A phenylalanine on a surface loop is the most distinctive residue of this site on an acylphosphatase from Selenomonadaceae. A methionine lies beside it, with a glycine-bearing loop and one face of a helix nearby. The binder was a nanobody of 115 residues, numbered here sequentially along the chain, as is the target. Nothing was tested at the bench: all structures and effects on binding were computed.

Target sequence: MSTVIRRYACAEGRVQGVGFRMFVRQQAVMRDITGWVKNMSDGTVTMELQGAADAVEAAFDAMRAGNMFIRVDHLTIEERALLDGERSFDVRY

Starting nanobody: QVQLVESGGGLVQAGGSLRLSCAASGFIFGFYIMAWYRQAPGKEREWVAAILSDDGLTKYADSVKGRFTISRDNAKNTVYLQMNSLKPEDTAVYYCYVQNGGKYWGQGTQVTVSA

The two are predicted to dock like this:
């Protein structure tokens, strides 16, 4: 059983107005990751992901790969303390 | 499982038009991208156009901008490629593509543009 971790991340690139928050939510939900994702006024997208370490790493790898609309130029990742009782992955506004 | 069936290919003279269709069936939930790719004889498969499921945002390869239009009909779960002002270099097998949690390809439909 993989260790549960929590990570904060800040994505830079073509990440707003291109379906990125919904993409992140999809990646999280399919991997049983809880947390949140939010557009920032400076054009970045920030998030926190909590789940099995291999699942969280796979979600970040999918973000780095991007798609035809999403281009992540830089992904800054920081450790965070676990949250008890978090059961969903929310898109914040 | 997702199944993709292309139609609408054929033989057309340069300057003509064709409309390709790709009917998707099976399990598609959430965010996804639908796209068209093409492969000419002896060449690598190349991307042509894409449409995002949520916002309807579209994107085109430079070689087809202004001539091709991708669209979709959510009720029929179908994506279209309207191809206008066709050129002999547009001759290829055109493939429908869907990306969500997985990657899915159709069998392809032949487009042949004669001079």
């Amino acid at each position: 059983m993989s260790t549960v971790i929590r990570r904060y991340a800040c994505a830079e690139g073509r990440v707003q107005g291109v379906g990125f928050r919904m993409f992140v939510r999809q990646q999280a939900v399919m991997r049983d990751i809880t947390g949140w994702v939010k557009n920032m006024s400076d054009g970045t997208v920030t998030m926190e992901l909590q789940g099995a370490a291999d699942a969280v790493e796979a979600a970040f790898d999918a973000m780095r790969a991007g798609n035809m609309f999403i281009r992540v130029d830089h992904l800054t990742i920081e450790e965070r303390a676990l949250l008890d009782g978090e059961r969903s992955f929310d898109v914040r506004y | 499982q997702v199944q993709l069936v292309e139609s609408g290919g054929g033989l057309v003279q340069a300057g003509g038009s064709l409309r390709l269709s790709c009917a998707a069936s099976g399990f598609i939930f959430g965010f996804y991208i639908m796209a068209w790719y093409r492969q000419a004889p002896g060449k690598e498969r190349e991307w042509v156009a894409a449409i995002l499921s949520d916002d309807g945002l579209t994107k085109y390869a430079d070689s087809v901008k202004g001539r091709f239009t991708i669209s979709r009909d959510n009720a029929k779960n179908t994506v279209y490629l309207q191809m206008n002002s066709l050129k002999p270099e547009d001759t290829a097998v055109y493939y429908c593509y869907v990306q969500n949690g997985g990657k899915y390809w159709g069998q392809g439909t032949q487009v042949t543009v004669s001079a």

At the outset, the target's Phe69 was surrounded by the binder's Ile33 in CDR1 and Ala50, Leu52, Leu57 and Lys59 in CDR2. The target's Met68 lay against the binder's Ala35, Trp47 and Ala50, while the binder's Phe31 rested on Gly19 and the helix residues Phe23 and Gln26. Each step edited the incumbent, the best design up to that point.

## Step 1: Gly101Leu

The first edit, Gly101Leu in CDR3, was predicted to destabilize binding. The glycine had made no steady contact with the target, and the leucine variant could not be placed with confidence, so no particular contact explained the loss. The starting design remained the incumbent.

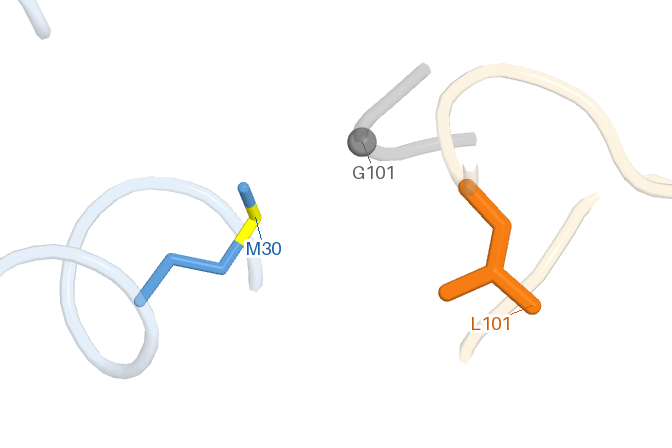
Gly101Leu near the target's Met30, with the old side chain in gray, the new one in orange and target residues in blue. Here and below, any dashes link polar atoms that lie close in one sampled model; some don't hold up in repeat predictions, and the text doesn't count them.

## Step 2: Asp55Tyr

Asp55Tyr in CDR2 left the nanobody an about equally good binder in the prediction. The aspartate had only grazed the target's Gly19, whereas the tyrosine packed against it, and the binder's Phe31 also reached Met22. The added contact brought no evident benefit, and the edit was dropped.

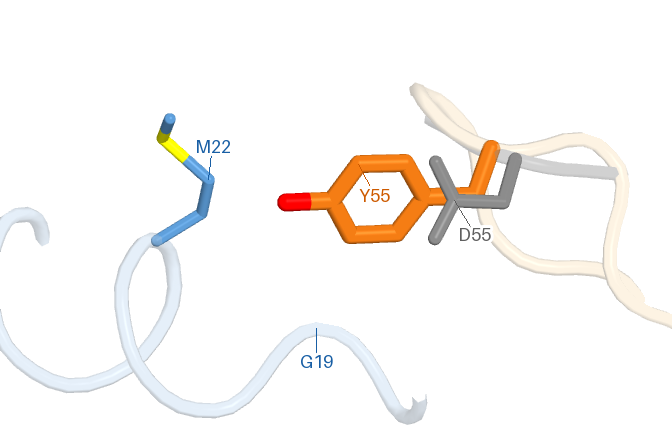
Asp55Tyr with the target's Gly19 and Met22.

## Step 3: Phe29Asp

With Phe29Asp in CDR1, the modelled grip on the target stayed much as it was. Neither residue made steady contact, which probably explained why so drastic a change in chemistry was tolerated. The binder's Phe31 again picked up the target's Met22, but the incumbent stood.

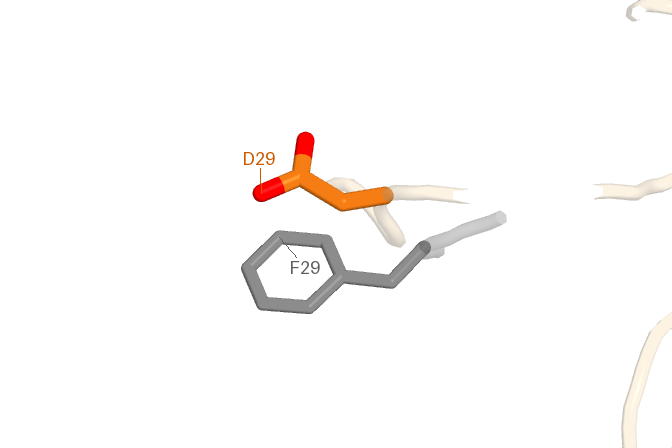
Phe29Asp, with no target residue close enough to be drawn.

## Step 4: Phe31Tyr and Asn100Trp

Phe31Tyr in CDR1, with Asn100Trp in CDR3, was predicted to bind more tightly than the incumbent. Tyr31 retained the packing on the target's Gly19 and Phe23 and the backbone hydrogen bond to Gln26, though it packed less on that glutamine. It added packing on Met22 and Ile70 and a hydrogen bond to Asn67, presumably through its hydroxyl.

Trp100, like the asparagine before it, merely brushed Gln26. The contacts thus pointed to the tyrosine, although the edits were not separated. Both were carried forward.

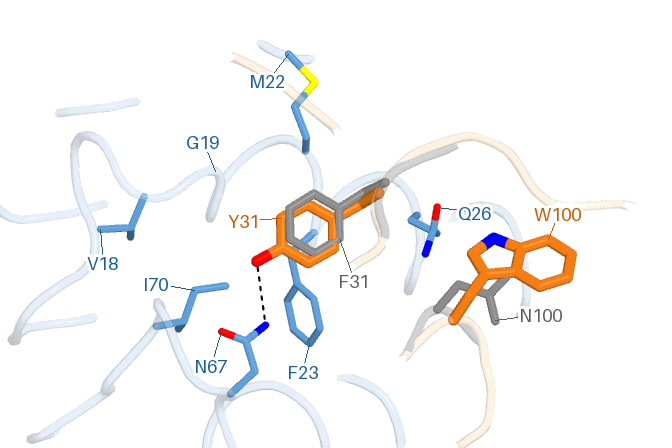
Phe31Tyr and Asn100Trp with the target's Gly19, Met22, Phe23, Gln26, Asn67 and Ile70.

## Step 5: Tyr31Leu

For Tyr31Leu, the computed verdict was destabilizing for binding. Leucine held on to the target's Phe23 alone, giving up Gly19, Met22, Ile70 and the hydrogen bonds to Gln26 and Asn67. A shorter side chain with no polar tip apparently could not span the helix and the neighboring loop. Tyr31 stayed.

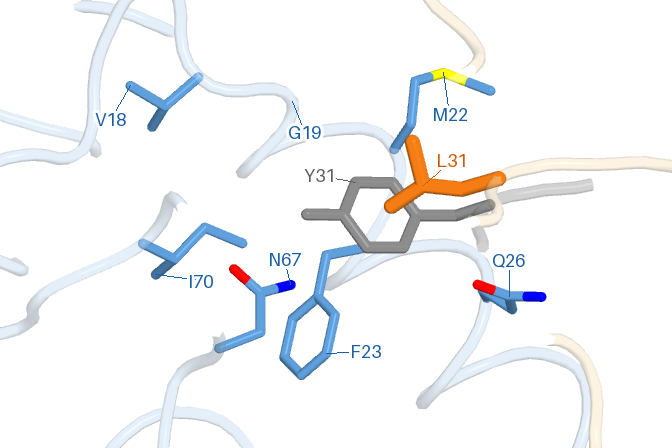
Tyr31Leu among the target's Gly19, Met22, Phe23, Gln26, Asn67 and Ile70.

## Step 6: Asp54Val

Asp54Val in CDR2 made the nanobody a stronger predicted binder. The aspartate had scarcely reached the target's Met22, whereas valine packed on it. A small hydrocarbon group plausibly suited the methionine better than a carboxylate, which is costly to strip of water. This variant became the incumbent.

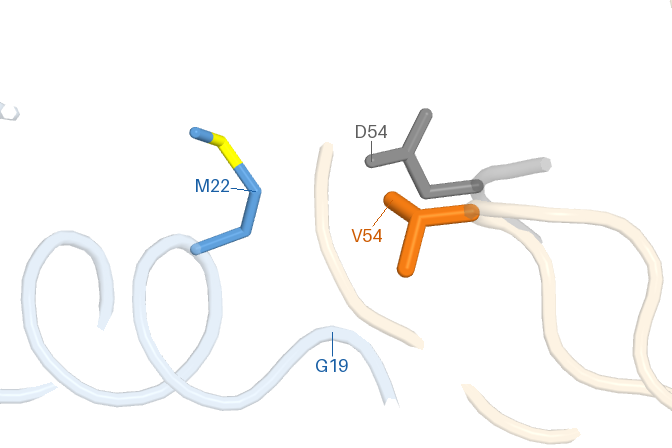
Asp54Val with the target's Gly19 and Met22.

## Step 7: Tyr31Leu

Tyr31Leu was introduced again, now alongside Val54, and the modelled grip was greatly loosened. As before, the tyrosine's broad packing and hydrogen bonds gave way to contact with the target's Phe23 only. Having Val54 against Met22 evidently did not compensate, and the edit was discarded.

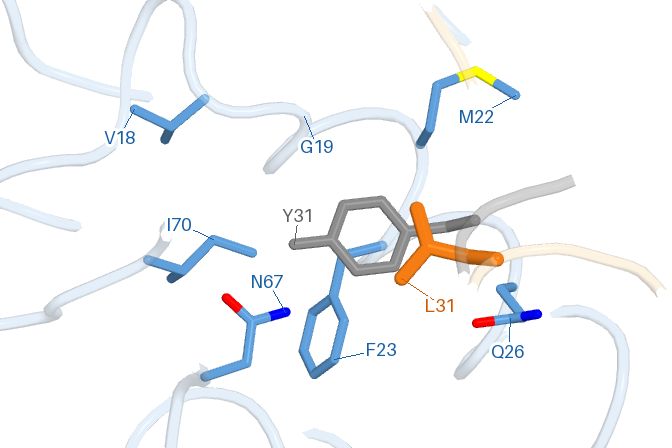
Tyr31Leu with the target's Gly19, Met22, Phe23, Gln26, Asn67 and Ile70.

## Step 8: Tyr31Ser and Ile33Arg

Tyr31Ser with Ile33Arg, both in CDR1, was expected to bind far more loosely than the incumbent. No reliable arrangement of the complex emerged. Serine removed the ring that had bridged the site, while arginine put a long, charged side chain where isoleucine had packed on the target's Asn67, Met68 and Phe69. Either could have been damaging, and neither was kept.

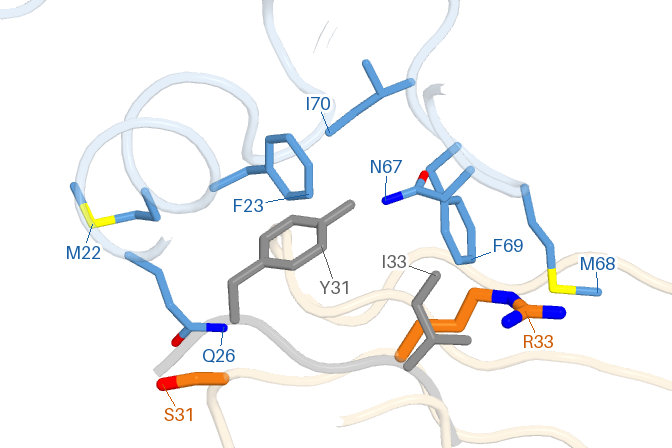
Tyr31Ser and Ile33Arg laid onto the earlier design's pose, with the target's Met22, Phe23, Gln26 and Asn67 to Ile70.

## Step 9: Met34Ala

Met34Ala in CDR1 was judged neutral for predicted binding. Neither side chain engaged the target steadily. This position usually points into a nanobody's own core, so the result said little about the interface and did not establish that the fold would be unharmed. Met34 was retained.

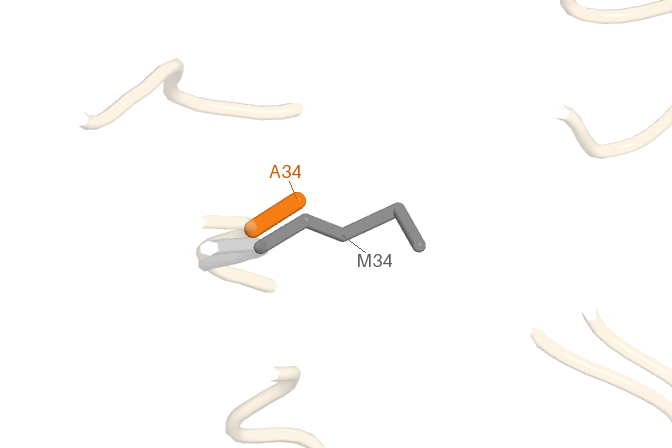
Met34Ala, with no target residue near enough to be shown.

## Step 10: Gly30Tyr and Leu52Gly

Gly30Tyr in CDR1 and Leu52Gly in CDR2 together left a much weaker predicted binder. Its placement on the target was uncertain. Gly30 had been at the fringe of the target's Gln26, and Leu52 had packed on Phe69. Removing the leucine may have exposed that ring, or the tyrosine may have disturbed CDR1. The incumbent was unchanged.

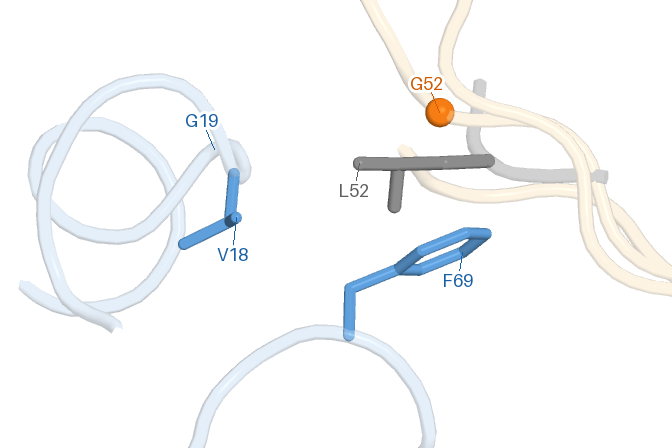
Leu52Gly with the target's Val18, Gly19 and Phe69.

## Step 11: Phe29Asp and Gly101Leu

The binder was next altered by Phe29Asp and Gly101Leu together, and its computed grip tightened. Position 29 only skimmed the target's Gln26 before and after. Leu101, however, packed on Gln26 and Met30, extending the interface along the helix where glycine had offered no side chain.

On the starting design, the leucine alone had been unfavorable and the aspartate neutral. The pairing, or the intervening edits at positions 31, 54 and 100, may have allowed the leucine to settle. Both edits entered the incumbent.

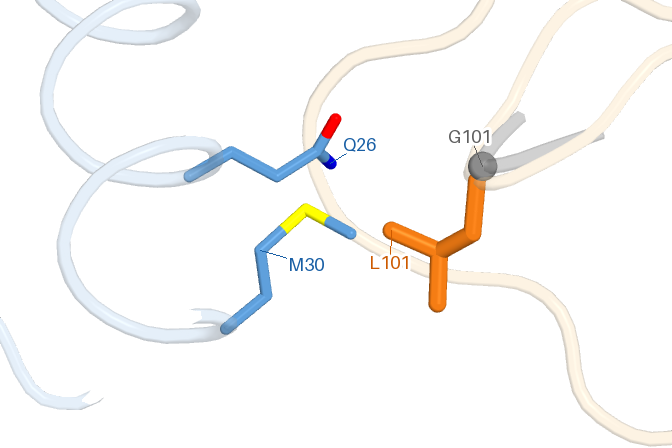
Gly101Leu with the target's Gln26 and Met30.

## Step 12: Leu52Tyr and Leu57Ile

Leu52Tyr with Leu57Ile, both in CDR2, was predicted to be far looser than the incumbent. Both leucines had lain against the target's Phe69, and Leu57 also against Val18, but the variant had no dependable binding geometry. A bulkier ring and a branch closer to the backbone may have spoiled the fit around Phe69. The leucines stayed.

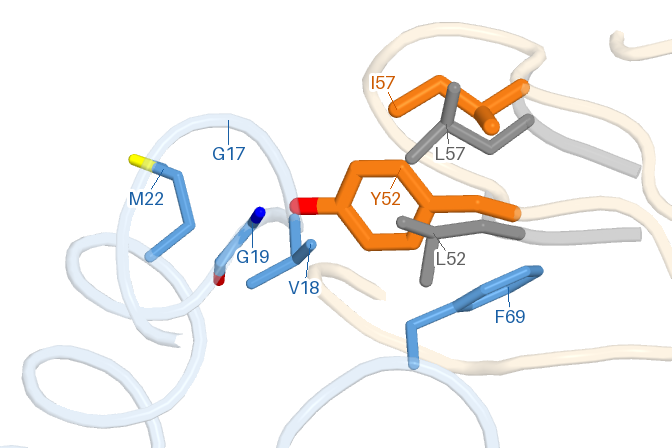
Leu52Tyr and Leu57Ile with the target's Gly17, Val18, Gly19, Met22 and Phe69.

## Step 13: Tyr31Ile

The prediction for Tyr31Ile was strongly destabilizing for binding. Isoleucine preserved the packing on the target's Gly19, Met22, Phe23 and Gln26, along with the backbone hydrogen bond to Gln26. It lost Ile70 and the hydrogen bond to Asn67. This suggested that covering the helix was insufficient and that the tyrosine's reach to the loop mattered. Tyr31 was kept.

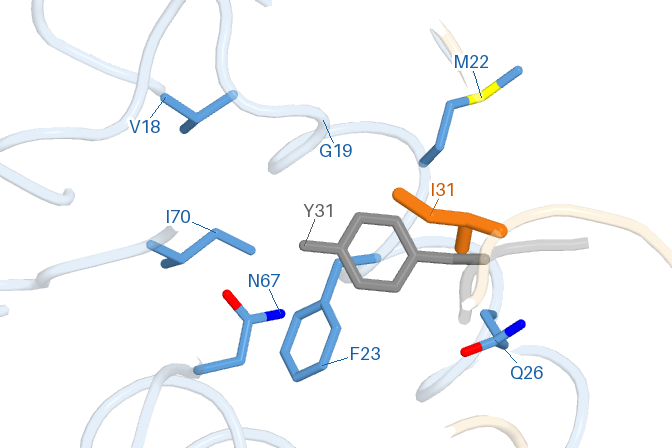
Tyr31Ile with the target's Gly19, Met22, Phe23, Gln26, Asn67 and Ile70.

## Step 14: Leu52Gln and Gln99Glu

Leu52Gln in CDR2 and Gln99Glu in CDR3 left the nanobody about as good a binder, as modelled. Gln52 still packed on the target's Phe69 and added a hydrogen bond to the backbone of Val18, which may have offset the cost of burying an amide. Position 99 remained marginal to Asn67. The pair was not adopted.

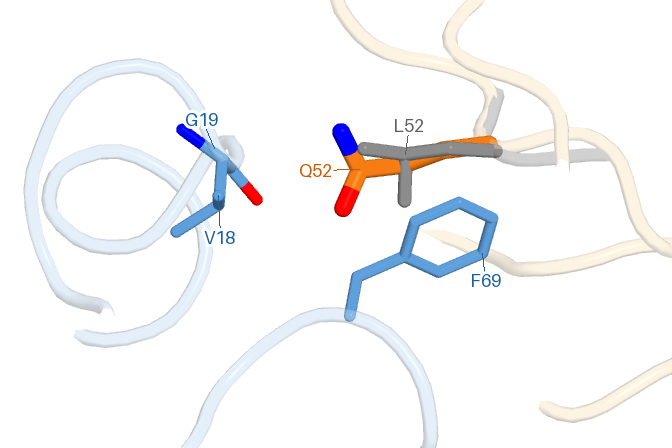
Leu52Gln with the target's Val18, Gly19 and Phe69.

## Step 15: Val54Ile

After Val54Ile, the expected grip was essentially unchanged. Both side chains packed on the target's Met22, and the extra carbon found no new partner. Either branched hydrophobic residue seemed adequate here, and valine remained.

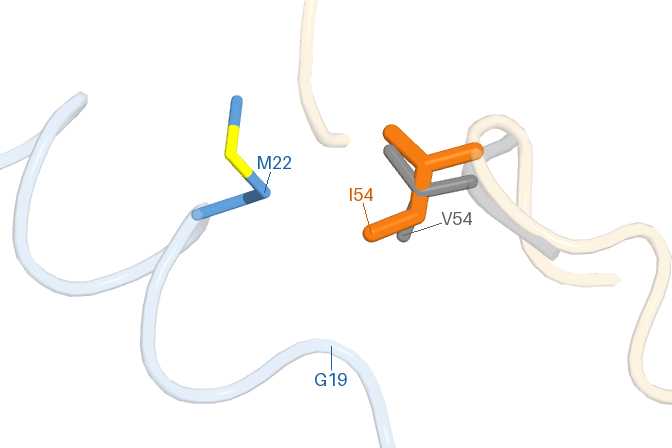
Val54Ile beside the target's Gly19 and Met22.

## Step 16: Ala50Trp and Leu57Ile

Ala50Trp with Leu57Ile, both in CDR2, came out far looser than the incumbent in the prediction. Tryptophan contacted the target's Met68 and Phe69, just as alanine had. Ile57 kept Phe69 but lost Val18, and the binder's Ile33 lost Met68. The large indole may have crowded its neighbors, although Leu57Ile had also featured in the large decline of step 12. Neither edit was retained.

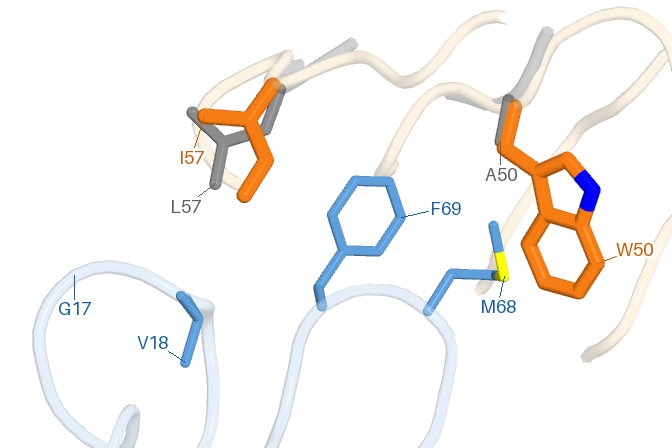
Leu57Ile and Ala50Trp with the target's Gly17, Val18, Met68 and Phe69.

## Step 17: Leu52Met and Thr58Leu

Leu52Met and Thr58Leu in CDR2 were jointly computed to destabilize binding. Met52 kept the target's Phe69 and extended to Val18 and Gly19, while position 58 stayed at the edge of Phe69. The contacts did not account for the decline, and the incumbent stood.

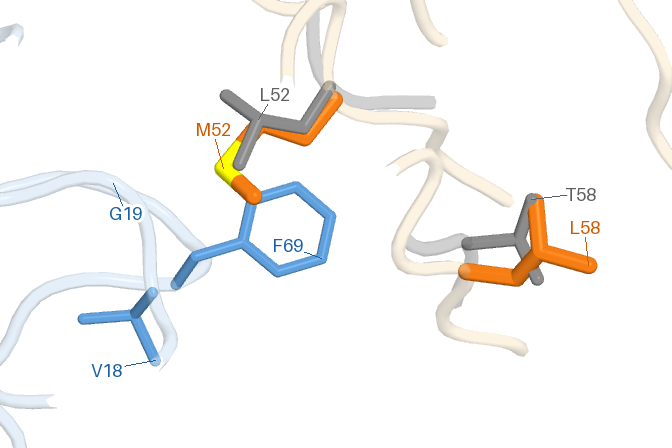
Leu52Met and Thr58Leu with the target's Val18, Gly19 and Phe69.

## Step 18: Asp55Asn

Asp55Asn left the nanobody a stronger binder by prediction. Where aspartate had hardly met the target's Gly19, asparagine formed a hydrogen bond to the backbone of Gly17. Its amide can donate to a carbonyl, which a charged aspartate cannot. Since tyrosine had been neutral here on the starting design, this specific bond seemed a likelier cause than charge removal alone. The edit was carried forward.

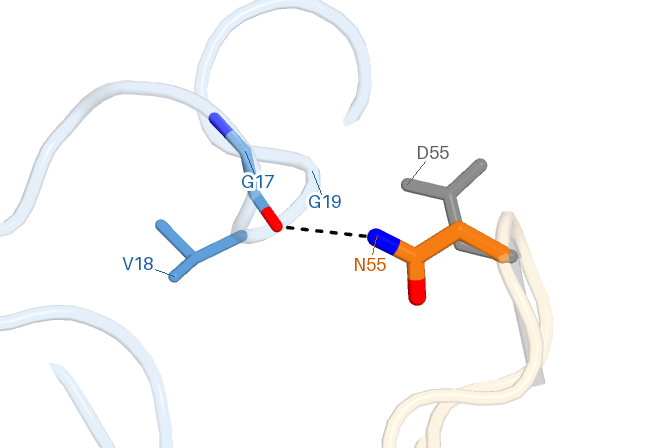
Asp55Asn with the target's Gly17, Val18 and Gly19.

## Step 19: Ile33Leu and Thr58Ser

When Ile33Leu in CDR1 was combined with Thr58Ser in CDR2, the modelled grip loosened. Leu33 packed on the target's Asn67 and Phe69 but no longer on Met68, suggesting that isoleucine's shape fitted this loop better. Position 58 remained peripheral to Phe69, yet both variants that replaced its threonine had declined, so a contribution could not be excluded. Both edits were set aside.

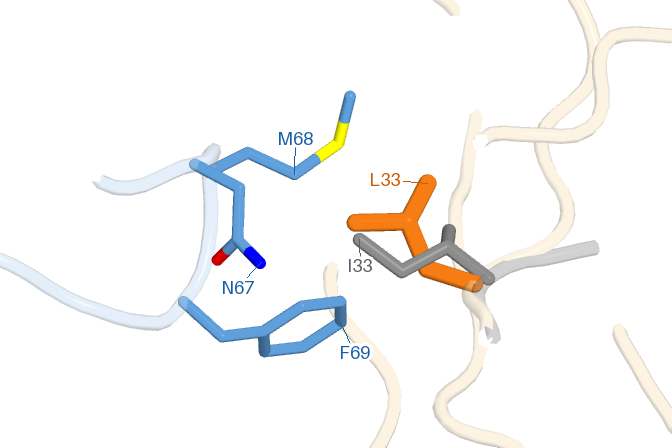
Ile33Leu with the target's Asn67, Met68 and Phe69.

## The resulting design

The best design overall came from step 18 and carried Phe29Asp, Phe31Tyr, Asp54Val, Asp55Asn, Asn100Trp and Gly101Leu. It was predicted to bind far better than the starting nanobody, with a confidently modelled interface.

Final nanobody: QVQLVESGGGLVQAGGSLRLSCAASGFIDGYYIMAWYRQAPGKEREWVAAILSVNGLTKYADSVKGRFTISRDNAKNTVYLQMNSLKPEDTAVYYCYVQWLGKYWGQGTQVTVSA

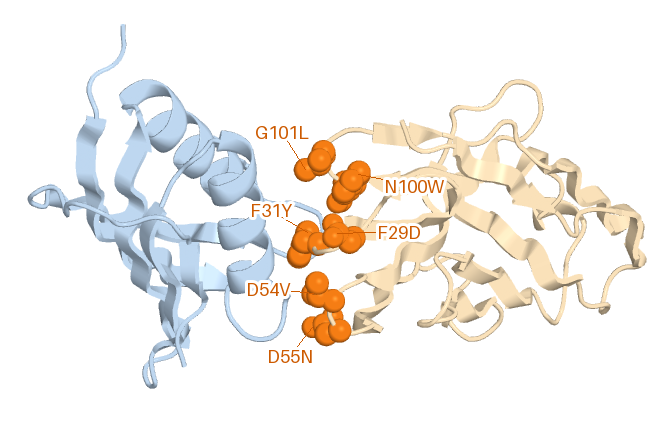
The whole final complex, with the target in pale blue, the binder in pale orange and side chains that differ from the start as orange spheres.

The predictions favored a close, largely hydrophobic enclosure of the target's Met68 and Phe69, formed by the binder's Ile33, Trp47, Ala50, Leu52 and Leu57. Lys59 added packing and a hydrogen bond to the Met68 backbone, despite lying near the like-charged Arg14 of the target. Position 31 called for tyrosine, whose ring covered the helix while reaching Asn67 and Ile70. Around this core, the favored residues were valine or isoleucine at 54 against Met22, asparagine at 55 for the Gly17 backbone and, in the later background, leucine at 101 against Gln26 and Met30.

The predictions argued against aliphatic or small replacements for Tyr31. They also disfavored variants with arginine or leucine at 33, tryptophan at 50, glycine or tyrosine at 52, or isoleucine at 57, although each was tried only alongside another edit. Added contact alone was an unreliable guide, and the favored designs left the enclosure of Phe69 intact while matching the chemistry of the surface around it.